# Recognition of a bacterial CENP-V/GFA domain protein by a nanobody

A surface that mixes aromatic side chains, acidic groups and exposed backbone poses a problem of compensation: a binder must cover the nonpolar parts while replacing the hydrogen bonds to water that the polar parts give up. The site examined here, on a bacterial CENP-V/GFA domain-containing protein, presented that mixture across strands, helices and loops.

Target sequence: MVASISGSIQGDECIESYFFCQHCGVYTVEVYWDMFSGDEKASVHGPVSKAEGDAQVELIGQCSRPWDKKCRCPAHLSYFGESLD

Starting nanobody: QVQLVESGGGLVQAGGSLRLSCTASGRTRIVNVMAWFRQAPGKERDRVSAIQLGSGSTWYHDSVKGRFTISRDNAKNTVYLQMNSLKPEDTAVYYCAAHRAFALDPDDEYDYWGQGTQVTVSS

Backbone model:
Amino acid sequence: MVASISGSIQGDECIESYFFCQHCGVYTVEVYWDMFSGDEKASVHGPVSKAEGDAQVELIGQCSRPWDKKCRCPAHLSYFGESLD
Amino acid sequence: QVQLVESGGGLVQAGGSLRLSCTASGRTRIVNVMAWFRQAPGKERDRVSAIQLGSGSTWYHDSVKGRFTISRDNAKNTVYLQMNSLKPEDTAVYYCAAHRAFALDPDDEYDYWGQGTQVTVSS
Repeated sequence: MVASISGSIQGDECIESYFFCQHCGVYTVEVYWDMFSGDEKASVHGPVSKAEGDAQVELIGQCSRPWDKKCRCPAHLSYFGESLD
Repeated sequence: QVQLVESGGGLVQAGGSLRLSCTASGRTRIVNVMAWFRQAPGKERDRVSAIQLGSGSTWYHDSVKGRFTISRDNAKNTVYLQMNSLKPEDTAVYYCAAHRAFALDPDDEYDYWGQGTQVTVSS
């Protein structure tokens, strides 16, 4: 895992974790939702290009508390946008 | 469960314009990226454009940059694809797709798909 960020979205927690495949040259993203309704969902997304993934990893790296779903630092706001609680 | 409904397809002359719409319904709070794909007869499906609904960040395939614009209206759960300067090679079935991740990704990793709308560009 290269980077991970957690955000609160309308009371649900979303965790997105970036994994880089060195021999493939691309990222995959594990997406986990912990929903108020009790529905927990995990999924894997990708491939994400190296350029796109590197930009997101760099953005997440600007946050000192990426694991904190309640963080509203500039990186969290840039990553989740107006969806962030 | 999420449903996607496309509209706005049709027949247009080369150089013309069309605007496609895609409206999401159902459990839309878990829809965070919406995209347009297209598939011409005998070809693989290609991603045309995508938008992250929270941030407004966009992605475009090189073949459509400067001609196509993706936009969103979050109040209506709708994205649009404005297609200008259309060429015969833009002829395809256009599909709306969506996924719950916030990361923009290039290909067939979308959870939800519409039924498609035909765009035909005549010379």

Residues are numbered sequentially along each chain, without an antibody numbering scheme. The structures, and whether each swap helped or hurt binding, were computed predictions that no measurement confirmed.

At the start, the nanobody's CDR3 lay against the target's strands, CDR2 met the end of a helix and the loop beyond it, and CDR1 arginines paired with target aspartates. Each trial made one swap in the best design so far, called the parent.

Trial 1. The swap G54→L replaced a CDR2 glycine whose backbone was hydrogen-bonded to that of target E82. The modelled interaction got weaker, and the parent stayed. The variant had no reliable pose from which to read contacts. Glycine permits close backbone approaches and unusual torsion angles, and leucine may have interfered with either.

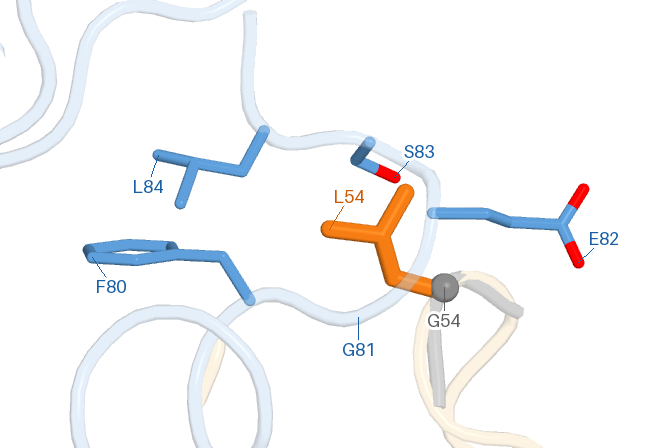
G54→L laid onto the parent's pose near target F80 through L84, with the old side chain gray, the new one orange and target residues blue. Each close-up shows one of several predicted models, with close polar atoms joined by dashes; some don't hold up in repeat predictions, and the text doesn't count them.

Trial 2. In CDR3, F102→Y added a hydroxyl to a ring that packed against target I9, C14, E16, W33, Y79, F80 and S83, while its backbone hydrogen-bonded to E16. The result was a weaker modelled interaction, and the swap was dropped. No pose could be assigned with confidence. This largely nonpolar pocket plausibly lacked the room, or the hydrogen-bonding partner, that a buried hydroxyl needs.

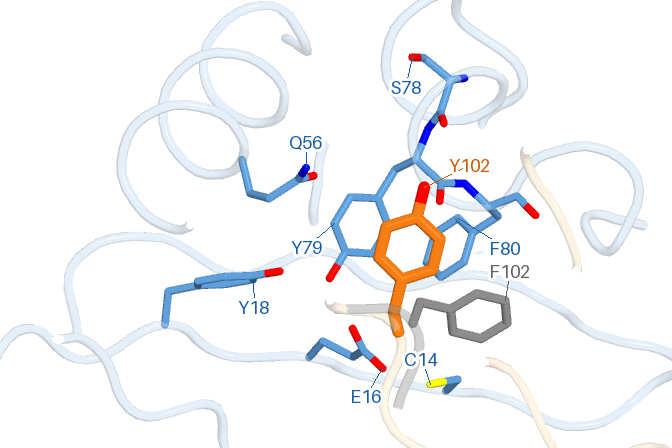
F102→Y laid onto the parent's pose, with target C14, E16, Y18, Y79 and F80.

Trial 3. P106→A removed a CDR3 proline that only grazed the target's loop residues P47 and V48. The modelled interaction got stronger, and the variant became the parent. The alanine just brushed target P47, while binder H99 stopped packing on target H45 and binder F102 on target Y79. These contacts did not explain the gain, though removing proline's backbone constraint may have let the loop settle more comfortably.

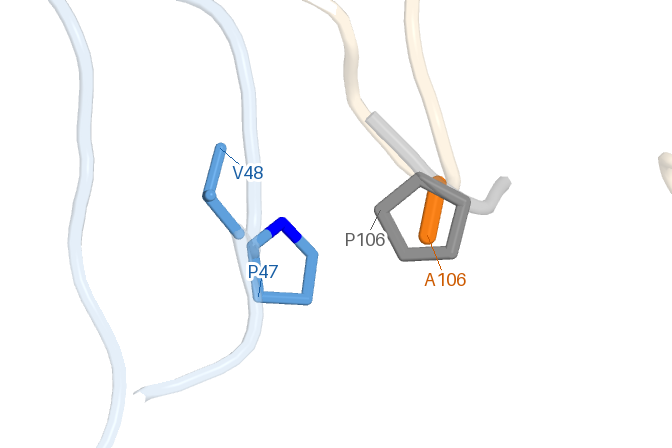
P106→A beside target P47 and V48.

Trial 4. D108→Y exchanged a CDR3 aspartate that both hydrogen-bonded to and packed against target H45. This made the modelled interaction much weaker, and the parent was retained. The variant's placement was uncertain. A compact carboxylate is a good acceptor for histidine, and a bulky phenol probably could not reproduce its geometry at this strand.

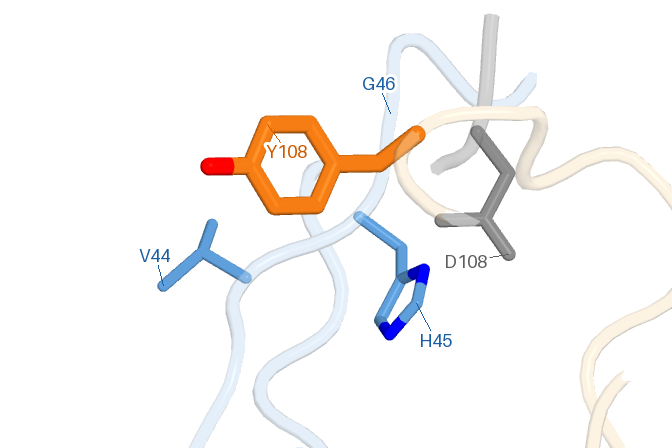
D108→Y with target V44, H45 and G46.

Trial 5. L104→S put a small polar side chain in place of a CDR3 leucine that had no persistent contact with the target. The modelled interaction got much weaker, so leucine stayed. No dependable pose emerged, and the parent's contacts offered no explanation. The leucine may have supported the loop's shape through packing within the nanobody.

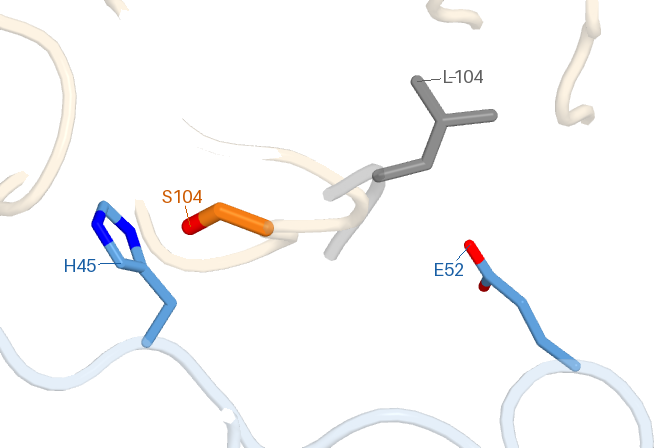
L104→S laid onto the parent's pose, near target H45 and E52.

Trial 6. A103→V enlarged a CDR3 alanine that packed on target V29 and made a backbone hydrogen bond to target E16. A stronger modelled interaction followed, and the swap joined P106→A in the parent. Valine preserved those contacts and also reached target H45. Its extra methyl groups apparently filled spare space over the strands without displacing the backbone.

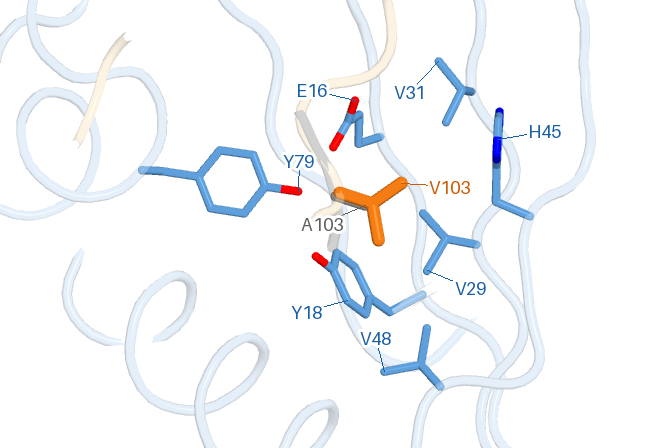
A103→V among target E16, Y18, V29, V31 and H45.

Trial 7. In CDR2, Q52→F replaced a glutamine that hydrogen-bonded to the backbone of target Y79. The modelled interaction became much weaker, and the swap was discarded. The variant could not be placed with confidence. Although target Y79 and F80 offered aromatic neighbors, a rigid ring without a hydrogen-bond donor was probably a poor match for the exposed backbone at this helix end.

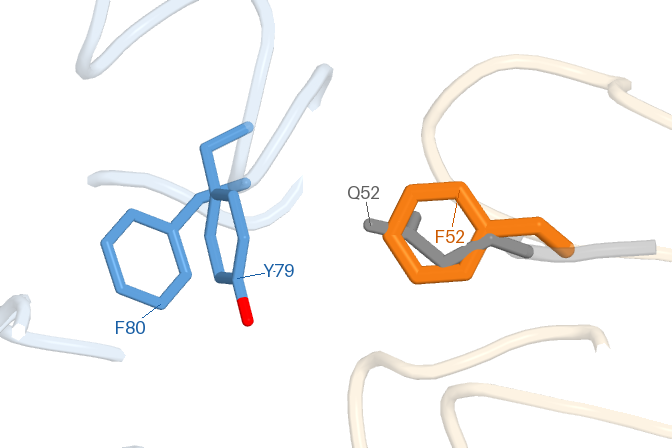
Q52→F next to target Y79 and F80.

Trial 8. S55→I altered a CDR2 serine in glancing contact with the target from S78 to G81. The parent was kept, as the modelled interaction got much weaker. Isoleucine itself only skimmed target L77, S78, Y79 and G81. Binder V103 gained packing on target V48 but lost its backbone bond to E16 and its packing on H45, and binder R29 lost its salt bridge to target D12. The added bulk seemed to disturb distant contacts while earning little locally.

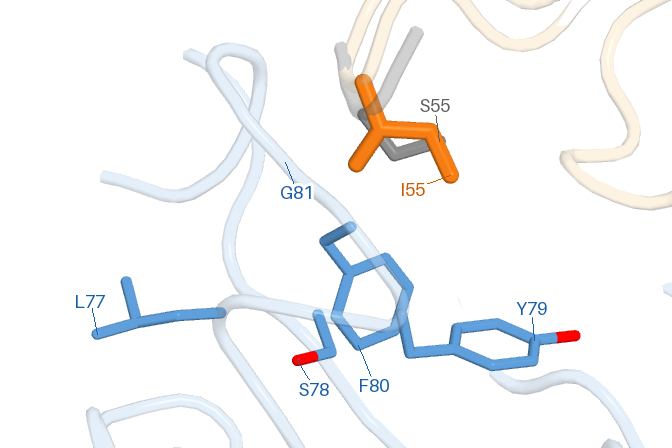
S55→I alongside target L77 through G81.

Trial 9. Q52→V put a short, branched hydrocarbon in place of the glutamine bonded to the target's Y79 backbone. The modelled interaction was much weaker, and glutamine remained. Valine made no lasting contact, and the backbone bonds from binder G54 to target E82 and binder V103 to target E16 disappeared. In CDR1, R27 took over target D12 from R29, which turned to target S83. Valine probably lacked both the reach and the polarity to hold CDR2 against the helix.

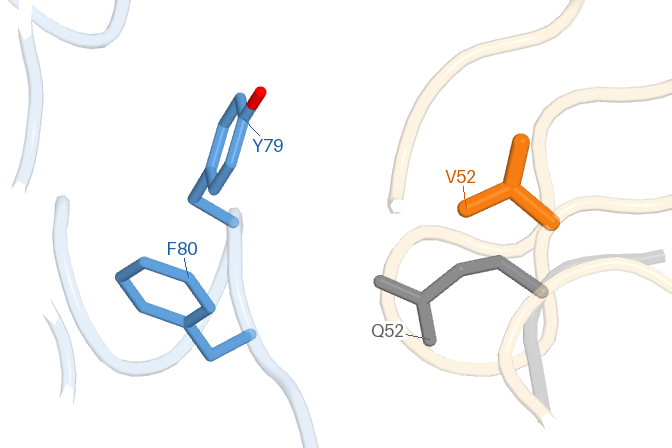
Q52→V next to target Y79 and F80.

Trial 10. F102→I removed the CDR3 ring that, in this parent, packed on target I9, C14, W33, F80 and S83, with its backbone bonded to E16. The modelled interaction got much weaker, and the swap was not kept. No credible pose was found. Taken with the tyrosine trial, this suggested that the pocket selected for shape as well as hydrophobicity, since a branched chain cannot offer the flat face of a phenyl ring.

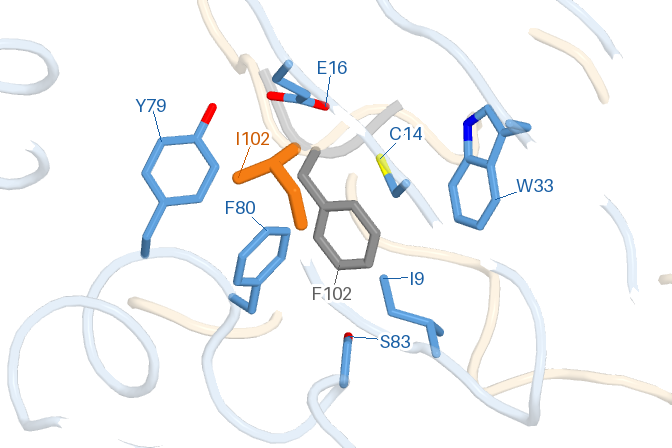
F102→I with target I9, C14, E16, W33, Y79, F80 and S83.

Trial 11. S55→Q lengthened the serine that lightly touched target S78 through G81, while keeping it polar. The modelled interaction weakened, leaving the parent unchanged. Glutamine formed a hydrogen bond to target Q56, but the bonds from binder Q52 and G54 to the backbones of target Y79 and E82 were lost. CDR1 traded partners, R27 engaging target Q10 and D12 while R29 moved from D12 to S83. The new bond apparently did not repay the disturbance to its neighbors.

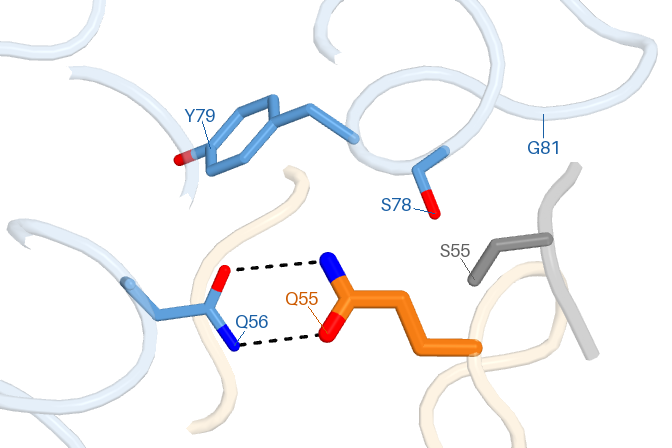
S55→Q with target Q56, S78, Y79 and G81.

Trial 12. In CDR1, N32→F replaced an asparagine that made only slight contact with target W33 and S83. The modelled interaction got much weaker, and asparagine was retained. The new ring packed on target I9, C14, W33 and S83, but the nanobody shifted, CDR1 rearranged its contacts, and binder Q52 and G54 lost their bonds to the target backbone. Binder F102 already used those same target residues in the parent, so the second ring may have crowded an occupied pocket.

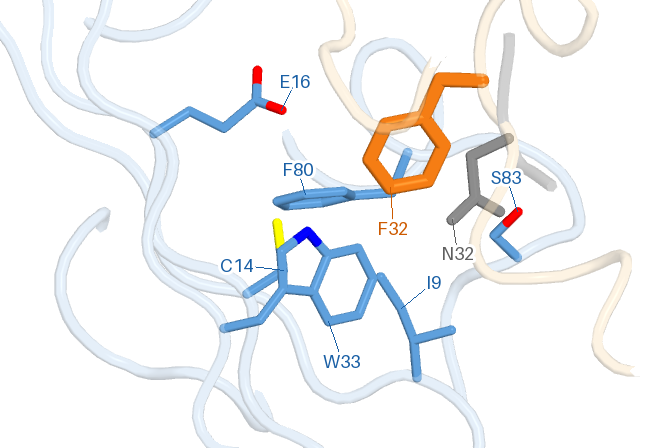
N32→F with target I9, C14, E16, W33, F80 and S83.

Trial 13. V103→Y enlarged the CDR3 valine that packed on target V29 and H45 and bonded through its backbone to target E16. The swap gave a much weaker modelled interaction and was set aside. The pose was too uncertain to interpret. A space that favored valine over alanine was probably too shallow for tyrosine.

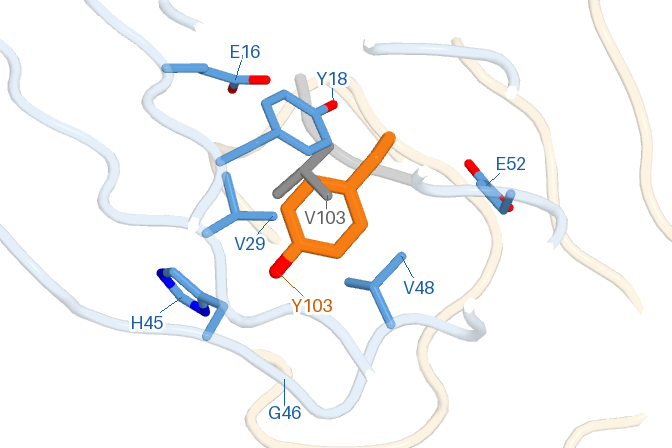
V103→Y among target E16, Y18, V29, H45 and V48.

Trial 14. G54→A added only a methyl group to the glycine paired with the backbone of target E82. The modelled interaction got weaker, and glycine stayed. Alanine lost that bond and merely brushed target S78 through G81. Binder Q52 let go of target Y79, framework R72 lost its salt bridge to target E82, and the CDR1 arginines changed partners. With leucine also disfavored, this turn appeared to have little tolerance for a side chain.

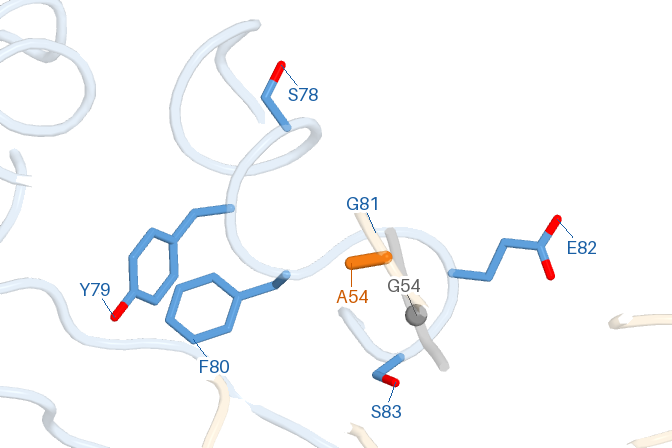
G54→A alongside target S78 through S83.

Trial 15. Q52→R introduced a longer, positively charged side chain in place of the glutamine bonded to the target's Y79 backbone. The modelled interaction got stronger, and the variant became the parent. Arginine packed on target Y79 and hydrogen-bonded to target Q56. Binder S55, N32 and R29 gained hydrogen bonds to target S78, S83 and Q10, respectively. The salt bridges from binder R29 and R72 were lost, as was binder A101's packing on target H45. Arginine probably suited the site because it could lie along a ring and still deliver a donor beyond it.

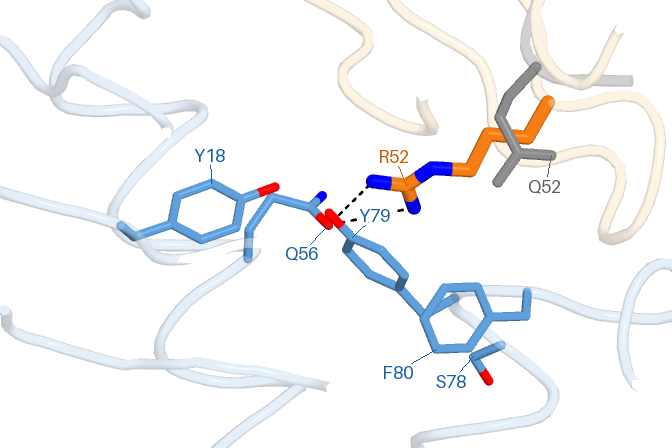
Q52→R with target Y18, Q56, S78, Y79 and F80.

Trial 16. S55→H replaced a serine that now packed on target S78 and hydrogen-bonded to its backbone. The modelled interaction became much weaker, and the parent stood. Histidine kept the hydrogen bond but not the packing. Binder R52 gained a bond to the target's Y79 backbone and binder A106 packed on target G46, but binder S57, W59 and R29 lost their contacts with target S78, E52 and Q10, respectively. As with isoleucine and glutamine, the larger side chain likely spoiled the close seating of CDR2.

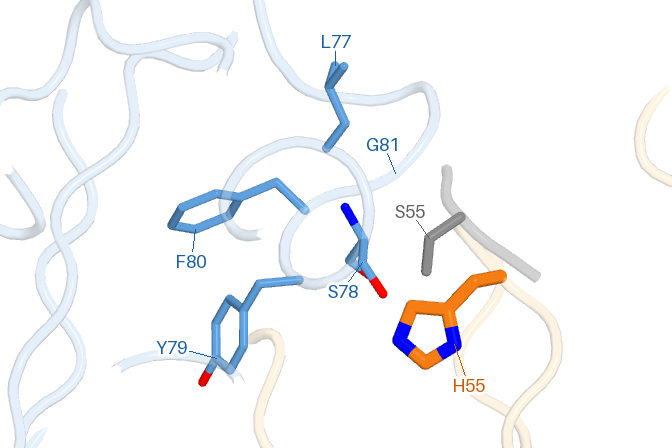
S55→H alongside target L77 through G81.

Trial 17. R52→S shortened the arginine that lay on target Y79 and bonded to target Q56. The modelled interaction got much weaker, so arginine was kept. Serine made no sustained contact, binder S55 lost its hold on target S78, and binder R29 released target Q10. Binder A101 regained target H45, but binder R100 came near the like charge of target K41. Polarity without length was apparently insufficient at position 52.

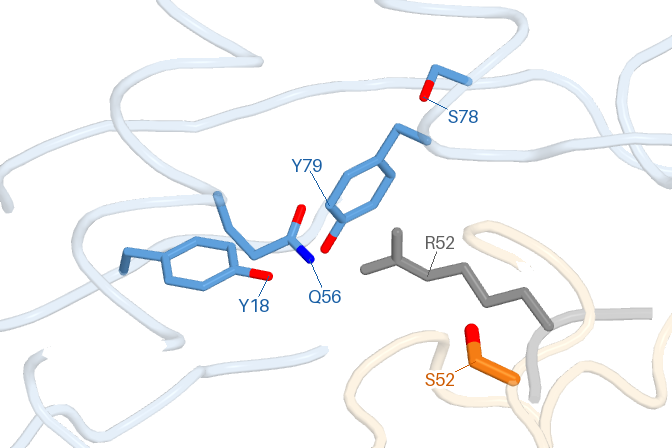
R52→S with target Y18, Q56, S78 and Y79.

Trial 18. F102→I was tried in the parent carrying R52, where the ring packed on target I9, C14, E16, W33, Y79, F80 and S83 and the backbone bonded to E16. The modelled interaction was much weaker, and phenylalanine remained. Once more no trustworthy pose emerged, suggesting that the revised CDR2 contacts could not make up for a poorly filled pocket.

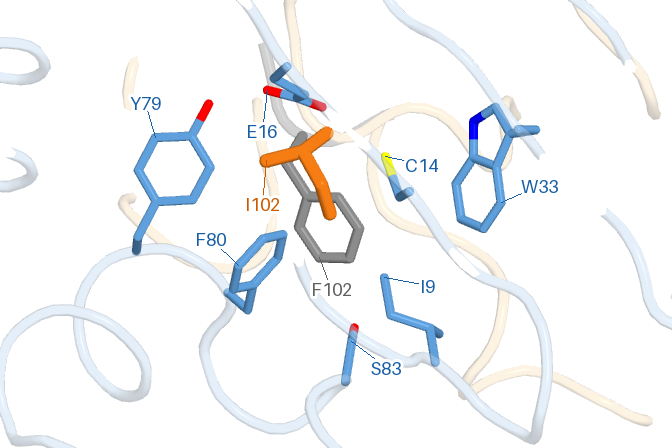
F102→I in the R52 parent, with target I9, C14, E16, W33, Y79, F80 and S83.

The best design overall was that of trial 15, carrying P106→A, A103→V and Q52→R. Its modelled interaction was much stronger than that of the starting nanobody, and its interface was predicted with confidence.

Final nanobody: QVQLVESGGGLVQAGGSLRLSCTASGRTRIVNVMAWFRQAPGKERDRVSAIRLGSGSTWYHDSVKGRFTISRDNAKNTVYLQMNSLKPEDTAVYYCAAHRAFVLDADDEYDYWGQGTQVTVSS

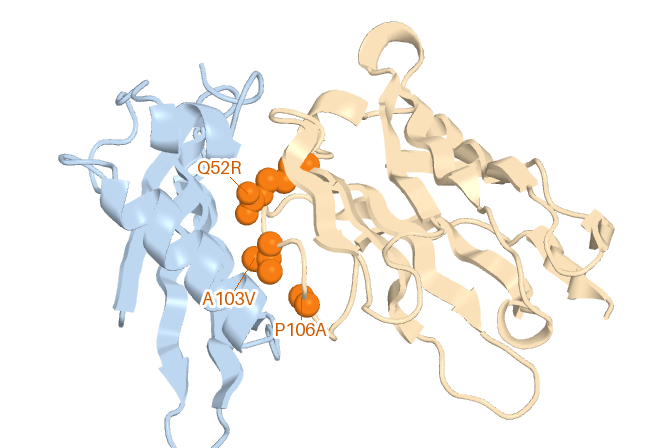
The final complex, with the target pale blue, the binder pale orange and the side chains that differ from the start as orange spheres.

Against this target, the predictions favored a CDR3 with phenylalanine at 102, its ring in the pocket lined by target I9, C14, W33, Y79 and F80 and its backbone bonded to target E16. They favored a modest hydrophobe, valine, at binder position 103 over target V29 and H45, aspartate over tyrosine at 108 beside H45, leucine over serine at 104 and alanine over proline at 106. The final model also had binder D105 bonded to target S49 and binder R100 paired with target D12, though neither position was varied.

In CDR2, the predictions favored a long, flexible donor at 52, with arginine the best of those tried, spanning target Y79 and Q56. Next to it they preferred glycine at 54 and a small serine at 55, close against the backbone of target E82 and S78. They disfavored added bulk at binder positions 32, 54 and 55, a large ring at 103, short or nonpolar side chains at 52, and a hydroxylated or aliphatic substitute for F102. New local contacts generally did not pay when they came at the expense of CDR2's hydrogen bonds to the target backbone.